An antibody Fv against a HicB family protein

The site posed a problem of mixed chemistry: a helix set acidic side chains beside greasy leucines, while neighboring strands and loops offered histidines, a tyrosine and an aspartate. The target was a predicted nuclease of the RNase H fold, HicB family, from Gammaproteobacteria, possibly a single domain of it.

Target: MNVRYSVLIRWSDGDQCYVASLSEFGPYAHTHGQTYEEALTNAKEALALLIEDTRPLPEPQTYRAGEPASRFTA

Starting Fv: VH: QVQLQESGPGLVKPSETLSLTCTVSGFSLSRYGLSWIRQPPGKGLEWIGYIHIRAGSAFHSPLKSRVTISVDTSKNQFSLKLSSVTAADTAVYYCAKGLSPAVLGYPGLKGFEYWGQGTLVTVSS VL: DIQMTQSPSSLSASVGDRVTITCRASENINNMLAWYQQKQGKAPKLLLYAADNLADGVPSRFSGSGSGTDYTLTISSLQPEDFATYFCQHSSVASVTFGQGTKLEIK

Folding the sequences together gives this model.
Amino acid sequence: MNVRYSVLIRWSDGDQCYVASLSEFGPYAHTHGQTYEEALTNAKEALALLIEDTRPLPEPQTYRAGEPASRFTA
Amino acid sequence: QVQLQESGPGLVKPSETLSLTCTVSGFSLSRYGLSWIRQPPGKGLEWIGYIHIRAGSAFHSPLKSRVTISVDTSKNQFSLKLSSVTAADTAVYYCAKGLSPAVLGYPGLKGFEYWGQGTLVTVSS
Amino acid sequence: DIQMTQSPSSLSASVGDRVTITCRASENINNMLAWYQQKQGKAPKLLLYAADNLADGVPSRFSGSGSGTDYTLTISSLQPEDFATYFCQHSSVASVTFGQGTKLEIK
């Protein structure tokens, strides 16, 4: 399945791993891995399950040309 | 109906490997993983780790070097092995399933709704 | 790892009393906290999750509150069947931590 949902991968000092966030599916939709690749693989599995279970499907938050890269700050 | 049942030897000698099985039914192993949790007599609960066939595993850091958790989907069984045991590993061992799929990154996000009955493992000569 | 500290370690109370038990996290856990009741010789029973959501079949005299690092379990009118040890629990993406427990005894 070719889907257009976002995956954001960030390091977690608290868990000593990479955390992959699937924010279109809510604030608790995360997976993790010890590498970027592992976290992404787990995120794809999580995404497949979320797509099976979520109705209606959320709208993808896609990149628009020219938008600045964002930082995660309060 | 979700059912969990621990089984295995109740007595293990020091320096040997503790080995337990949790037989499960009533939920999809492709969607949910399983945690192992222990409780020394008269003491609190200690999470040991979890495994999910699609999302991998995580372990309590102080135990990680001694713990193996595995799953056999053909038998609906999860296994715990804890190597090099000492008297400090004497505890009731539980398997437990959470409300949320473990693949969503939180083994106990909405807590553990289903527990086995627990099995006491004593480490003694 | 996040540490969960419960207080008090034990308390005595009478049937009908209002009882509160607290759980403090070493950092903000954003309401990702569950509460359990455990009777002697039994597995823990889930009471609340996400700080204040009552699990199925749990009496309404049990409630949860708090935010950030400080969380409270309240029993509004203690019943004889409520004598037990109570635990809080937090989960991160890679670990689960329980509080040390609070033993509730009949006075």

Every structure and binding verdict here came from computation, not experiment. Numbering runs sequentially along each chain rather than following an antibody scheme. Binder residues carry VH or VL; all others are the target's.

Initially, VH Arg31 and VH Arg54 paired with the helix's acids, VH CDR3 packed on Ala46, Leu49, Tyr28 and His30, and VL CDR3 gathered around Asp15 and His32. Each step altered the reference, the best design so far, beginning with this Fv.

Step 1. VH p.Ser30Met, p.Arg54Tyr and p.Ala58Gln made the modelled interaction much weaker. In CDR2, VH Arg54 had packed on Glu45 and Leu49 and formed a salt bridge to Glu45, which neutral tyrosine cannot do. That was a plausible cost, but no reliable pose emerged to show the new contacts.

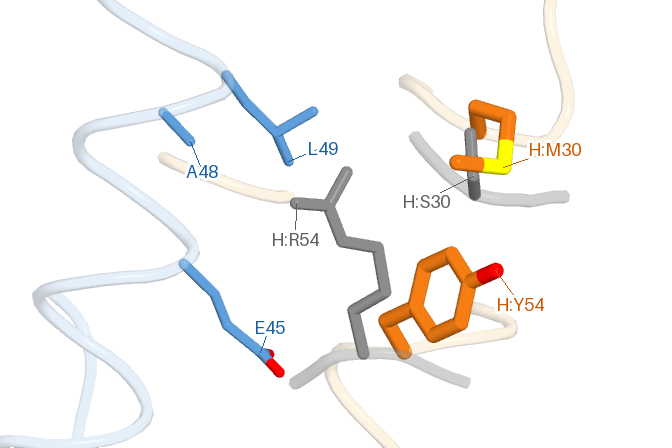
VH p.Arg54Tyr and p.Ser30Met are shown near Glu45 and Leu49, with old side chains gray, new ones orange and target residues blue. Only one of the repeated predictions is pictured each time, with dashes for its possible hydrogen bonds; some don't hold up in repeat predictions, and the text doesn't count them.

Step 2. VH p.Ser30Asn and p.Tyr106Lys with VL p.Ala94Leu were predicted to be harmful. VH Tyr106 had rested on His30, and VL Ala94 on Asp15. Losing a ring or crowding the aspartate may have mattered, though the variant could not be placed confidently.

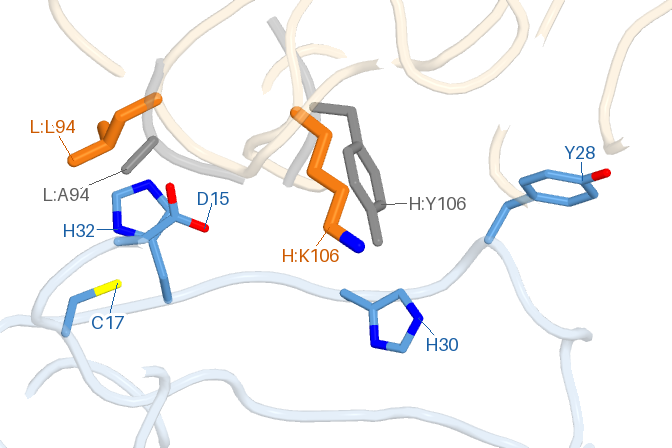
VL p.Ala94Leu and VH p.Tyr106Lys with Asp15, Tyr28, His30 and His32.

Step 3. VH p.Ala58Gly and p.Pro101Leu with VL p.Ser95Lys left the score essentially level. VH Leu101 reached Asp53, where proline had made no lasting contact. VL Ala94 gained packing on His32, but VL Val93 lost its backbone hydrogen bond there, perhaps offsetting the gains. The reference stood.

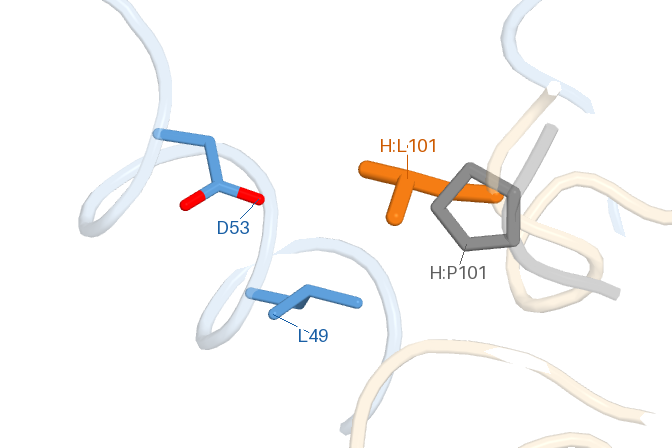
VH p.Pro101Leu with Leu49 and Asp53.

Step 4. VH p.Leu109Phe with VL p.Val93Ala and p.Ala94Ser was computed to be unfavorable. VL Val93 had nestled among Asp15, Val19, His30 and His32, a space alanine would probably underfill. VH Leu109 had packed on Tyr28. With no dependable pose, the cause stayed open.

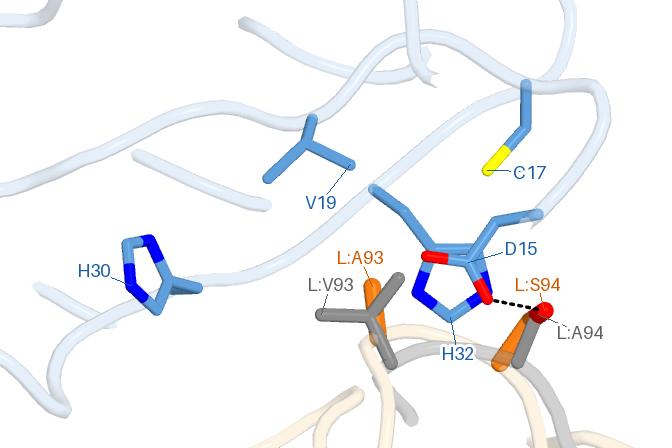
VL p.Val93Ala and p.Ala94Ser with Asp15, Val19, His30 and His32.

Step 5. VH p.Ser30Leu, p.Gly105Thr and p.Tyr106His were predicted to be harmless, without displacing the reference. VH His106 lost tyrosine's packing on His30, while VH Thr105 took it up, so one CDR3 neighbor apparently covered for another. VH Leu30, like serine, only grazed Leu49.

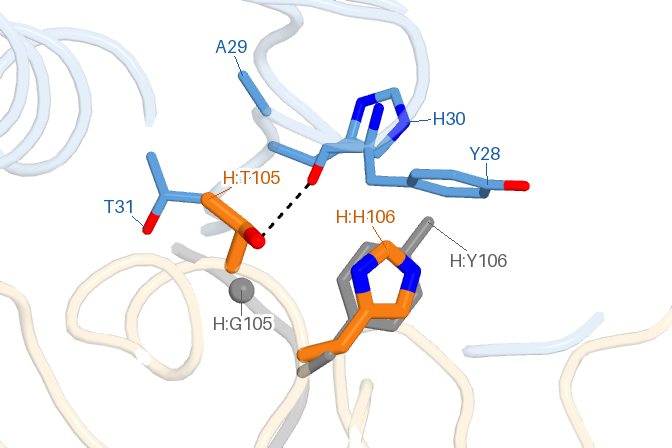
VH p.Gly105Thr and p.Tyr106His with Tyr28, His30 and Thr31.

Step 6. The predicted effect of VH p.Arg31Asn and p.Leu109Trp with VL p.Ala94Leu was negative. In CDR1, VH Arg31 had bridged Glu52 and Asp53; asparagine is shorter and uncharged. The other changes added bulk at existing contacts, and an uncertain pose left these explanations unresolved.

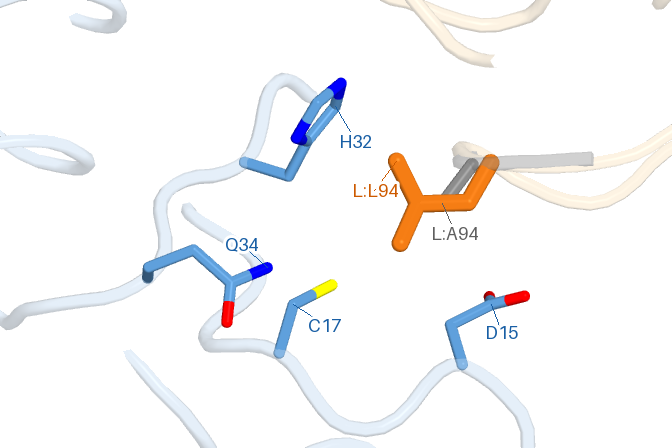
VL p.Ala94Leu with Asp15, Cys17 and His32.

Step 7. VH p.Leu104Thr with VL p.Val93Tyr and p.Ser95Tyr was inferior by the score. VH Leu104 and VL Ser95 had only brushed the target, whereas VL Val93 was closely surrounded. Tyrosine may have been too large there, although no trustworthy pose confirmed it.

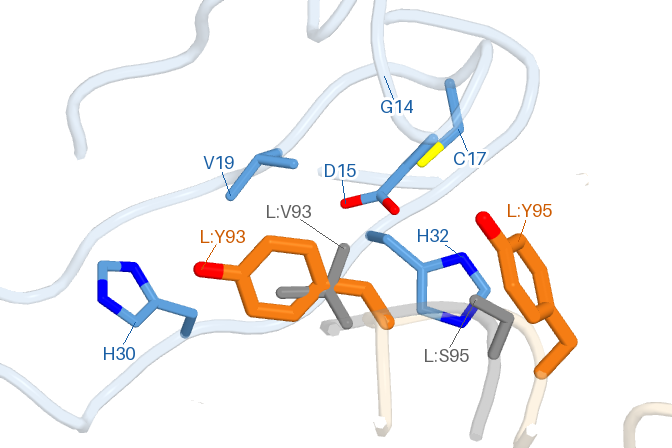
VL p.Val93Tyr and p.Ser95Tyr with Asp15, Val19, His30 and His32.

Step 8. After VH p.Leu104Pro and p.Leu109Met with VL p.Asn30Ser, the modelled interaction was about as strong, and the reference stayed. Flexible, nonpolar VH Met109 preserved the packing on Tyr28. VH Pro104 gained Thr31 and Ala46, and VL Ala94 gained His32, so additional contacts did not guarantee a better prediction.

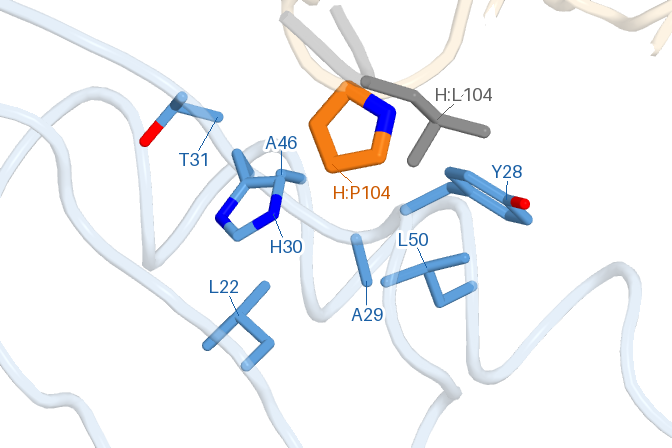
VH p.Leu104Pro with Tyr28, His30, Thr31 and Ala46.

Step 9. With VH p.Arg54Tyr, p.Ala55Gln and p.Val103Leu, the modelled interaction got weaker. The charge facing Glu45 was again removed, and leucine enlarged VH Val103, which had fitted against Ala46 and Leu49. Either could have contributed; the new pose was too uncertain to read.

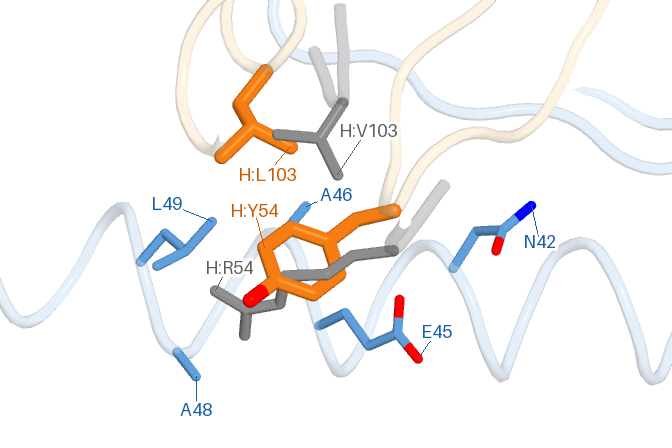
VH p.Val103Leu and p.Arg54Tyr with Glu45, Ala46 and Leu49.

Step 10. VH p.Arg31Tyr, p.Leu104Ala and p.Leu109Gln were computed to be unfavorable. Tyrosine could not replace the salt bridges to Glu52 and Asp53, and glutamine made the partner of Tyr28 polar. Both were possible causes, with no convincing pose to separate them.

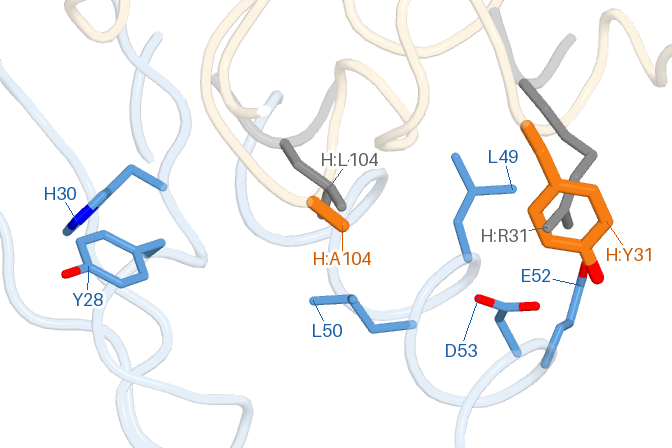
VH p.Leu104Ala and p.Arg31Tyr with Tyr28, His30, Glu52 and Asp53.

Step 11. VH p.His52Phe, p.Ala102Val and p.Leu104Arg were predicted to be helpful and became the reference. In CDR2, VH Phe52 packed on Leu49, where histidine had no steady partner. In CDR3, VH Arg104 traded leucine's glancing contacts for packing on Leu50 and a hydrogen bond to Thr54, as suits a long chain with a polar tip. The backbone bond of VL Val93 moved from His32 to Asp15. Covering the helix's leucines was a likely benefit, though no change was isolated.

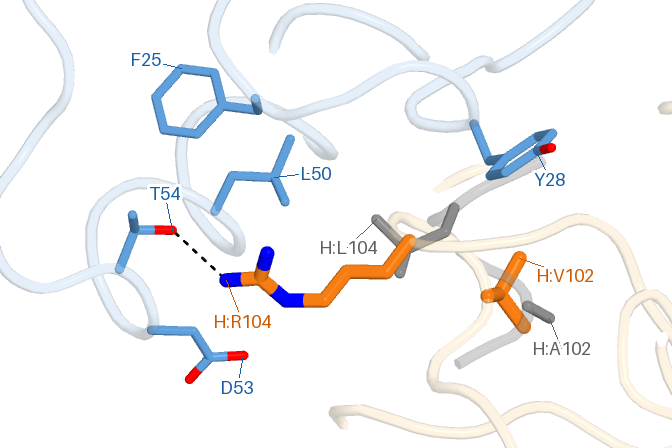
VH p.Leu104Arg and p.Ala102Val with Leu50, Asp53 and Thr54, the old binder laid onto the new pose.

Step 12. VH p.Ser30Asn and p.Phe52Trp with VL p.Ala94Gln had a negative predicted effect. VH Trp52 still packed on Leu49. VL Gln94 kept alanine's contacts, added Cys17 and hydrogen-bonded to Asp15, while VL Ser95 lost its bond to that aspartate. These contacts did not readily explain the decline.

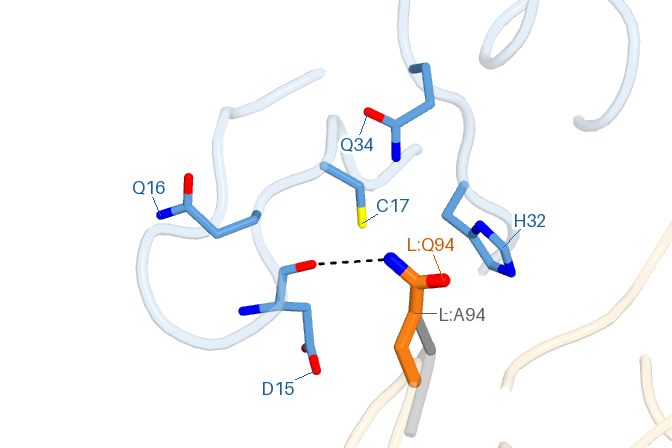
VL p.Ala94Gln with Asp15, Cys17 and His32.

Step 13. VH p.Arg54His, p.Ala55His and p.Ser57Tyr were computed to be roughly neutral and were not kept. VH His54 replaced the Glu45 salt bridge with a hydrogen bond and packed on Glu45 and Leu49, suggesting that a compact donor could serve. VH Gly105 gained a backbone bond to Tyr28, while VL Val93 lost Val19 and VL Ser95 lost its bond to Asp15.

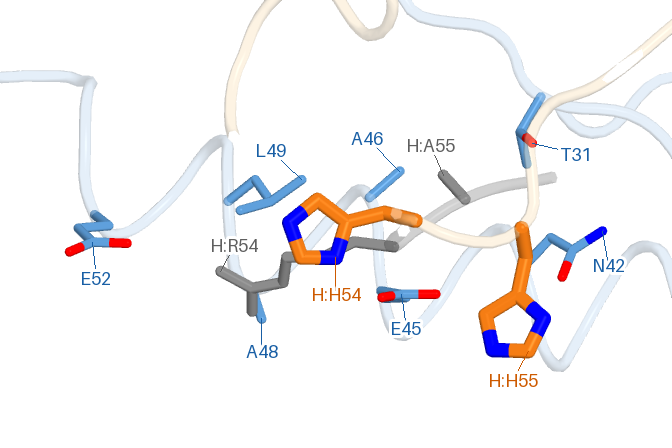
VH p.Arg54His and p.Ala55His with Asn42, Glu45 and Leu49.

Step 14. VH p.Leu29Ile and p.Ala55Ile with VL p.Asn31Asp proved superior by the score and were carried forward. Only VH Ile55 contacted the target directly, packing on Glu45 and Ala46 where alanine had skimmed Thr31 and Asn42. Its branched side chain plausibly filled a gap against the helix. VH Gly105 also gained a backbone bond to Tyr28, and VH Arg54 lost its packing on Leu49.

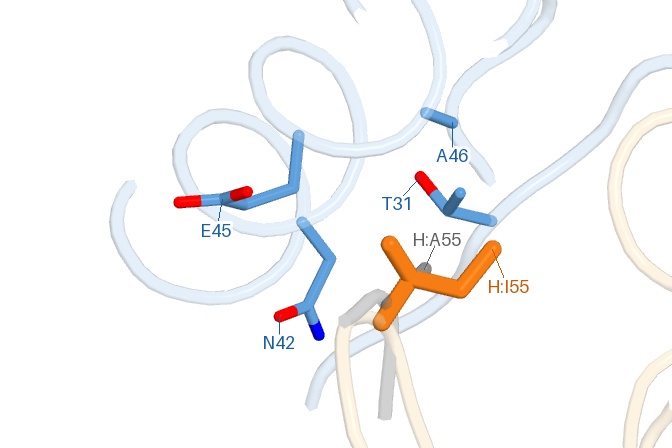
VH p.Ala55Ile with Asn42, Glu45 and Ala46.

Step 15. VH p.Gly98Asp, p.Pro101Val and p.Val102Ala made the modelled interaction stronger, giving a new reference. The pose shifted: VH Val101 packed on Leu49 and Leu50, which proline had not, while VH Val103 left them and Ala46. The restored VH Ala102 met Asp53, VH Pro107 packed on Ala29, and VH Gly108 made a backbone bond with Tyr28. VH Asp98 had no steady contact. The gain probably reflected a reseating of the whole CDR3.

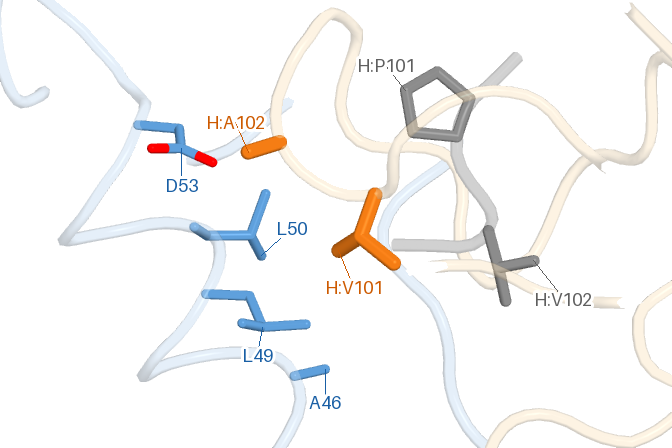
VH p.Pro101Val and p.Val102Ala with Leu49, Leu50 and Asp53.

Step 16. VH p.Arg31Lys and p.Gly105Asn with VL p.Ser91Ala were predicted to be very harmful. Despite its charge, VH Lys31 lost both salt bridges, perhaps because lysine lacks arginine's broad, forked tip. VH Asn105 lost glycine's backbone bond to Ala29, and VH Val101 and VH Ala102 came off the helix. VL Ala91, like serine, made no stable contact.

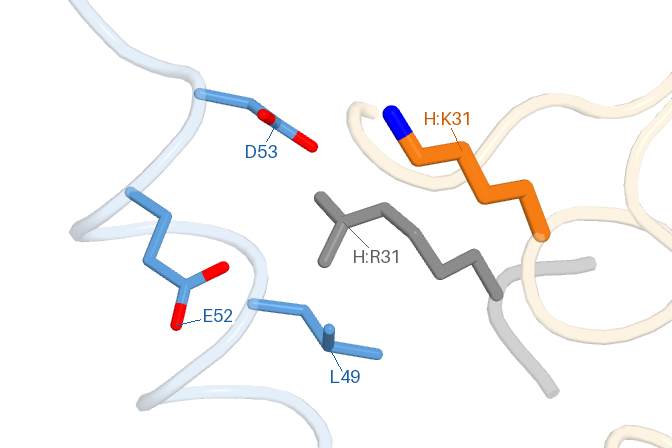
VH p.Arg31Lys with Leu49, Glu52 and Asp53.

The best design came from step 15 and was far superior to the start by the score, with moderate confidence in its predicted interface. It carried VH p.Leu29Ile, p.His52Phe, p.Ala55Ile, p.Gly98Asp, p.Pro101Val and p.Leu104Arg, plus VL p.Asn31Asp, although VH Arg104 was no longer among the main contacts.

Final Fv: VH: QVQLQESGPGLVKPSETLSLTCTVSGFSISRYGLSWIRQPPGKGLEWIGYIFIRIGSAFHSPLKSRVTISVDTSKNQFSLKLSSVTAADTAVYYCAKDLSVAVRGYPGLKGFEYWGQGTLVTVSS VL: DIQMTQSPSSLSASVGDRVTITCRASENINDMLAWYQQKQGKAPKLLLYAADNLADGVPSRFSGSGSGTDYTLTISSLQPEDFATYFCQHSSVASVTFGQGTKLEIK

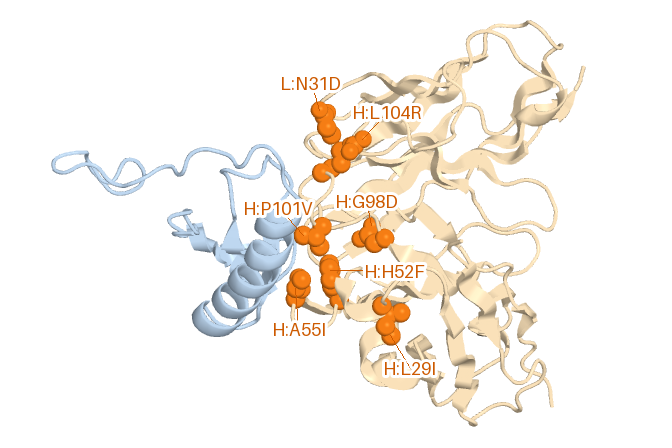
The final complex, with the target pale blue, the binder pale orange and side chains differing from the start as orange spheres.

On the target's helix, the predictions favored nonpolar packing flanked by positive charge. VH Phe52, Ile55 and Val101 together covered Ala46, Leu49 and Leu50, while VH Arg31 paired with Glu52 and Asp53, and VH Arg54 with Glu45. Around the Tyr28 loop, they favored backbone bonds from VH Gly105 and Gly108, with packing from VH Tyr106, VH Leu109 and VL Met32. Near Asp15 and His32, they favored compact side chains: VL Ser92, Val93 and Ala94.

Because changes always came in groups, the warnings remained inferences. The predictions argued against replacing VH Arg31, even with lysine, against tyrosine at VH 54, where histidine was tolerated, and against aromatic or polar residues at VH 109, where methionine was tolerated. They also discouraged resizing VL Val93 or enlarging VL Ala94.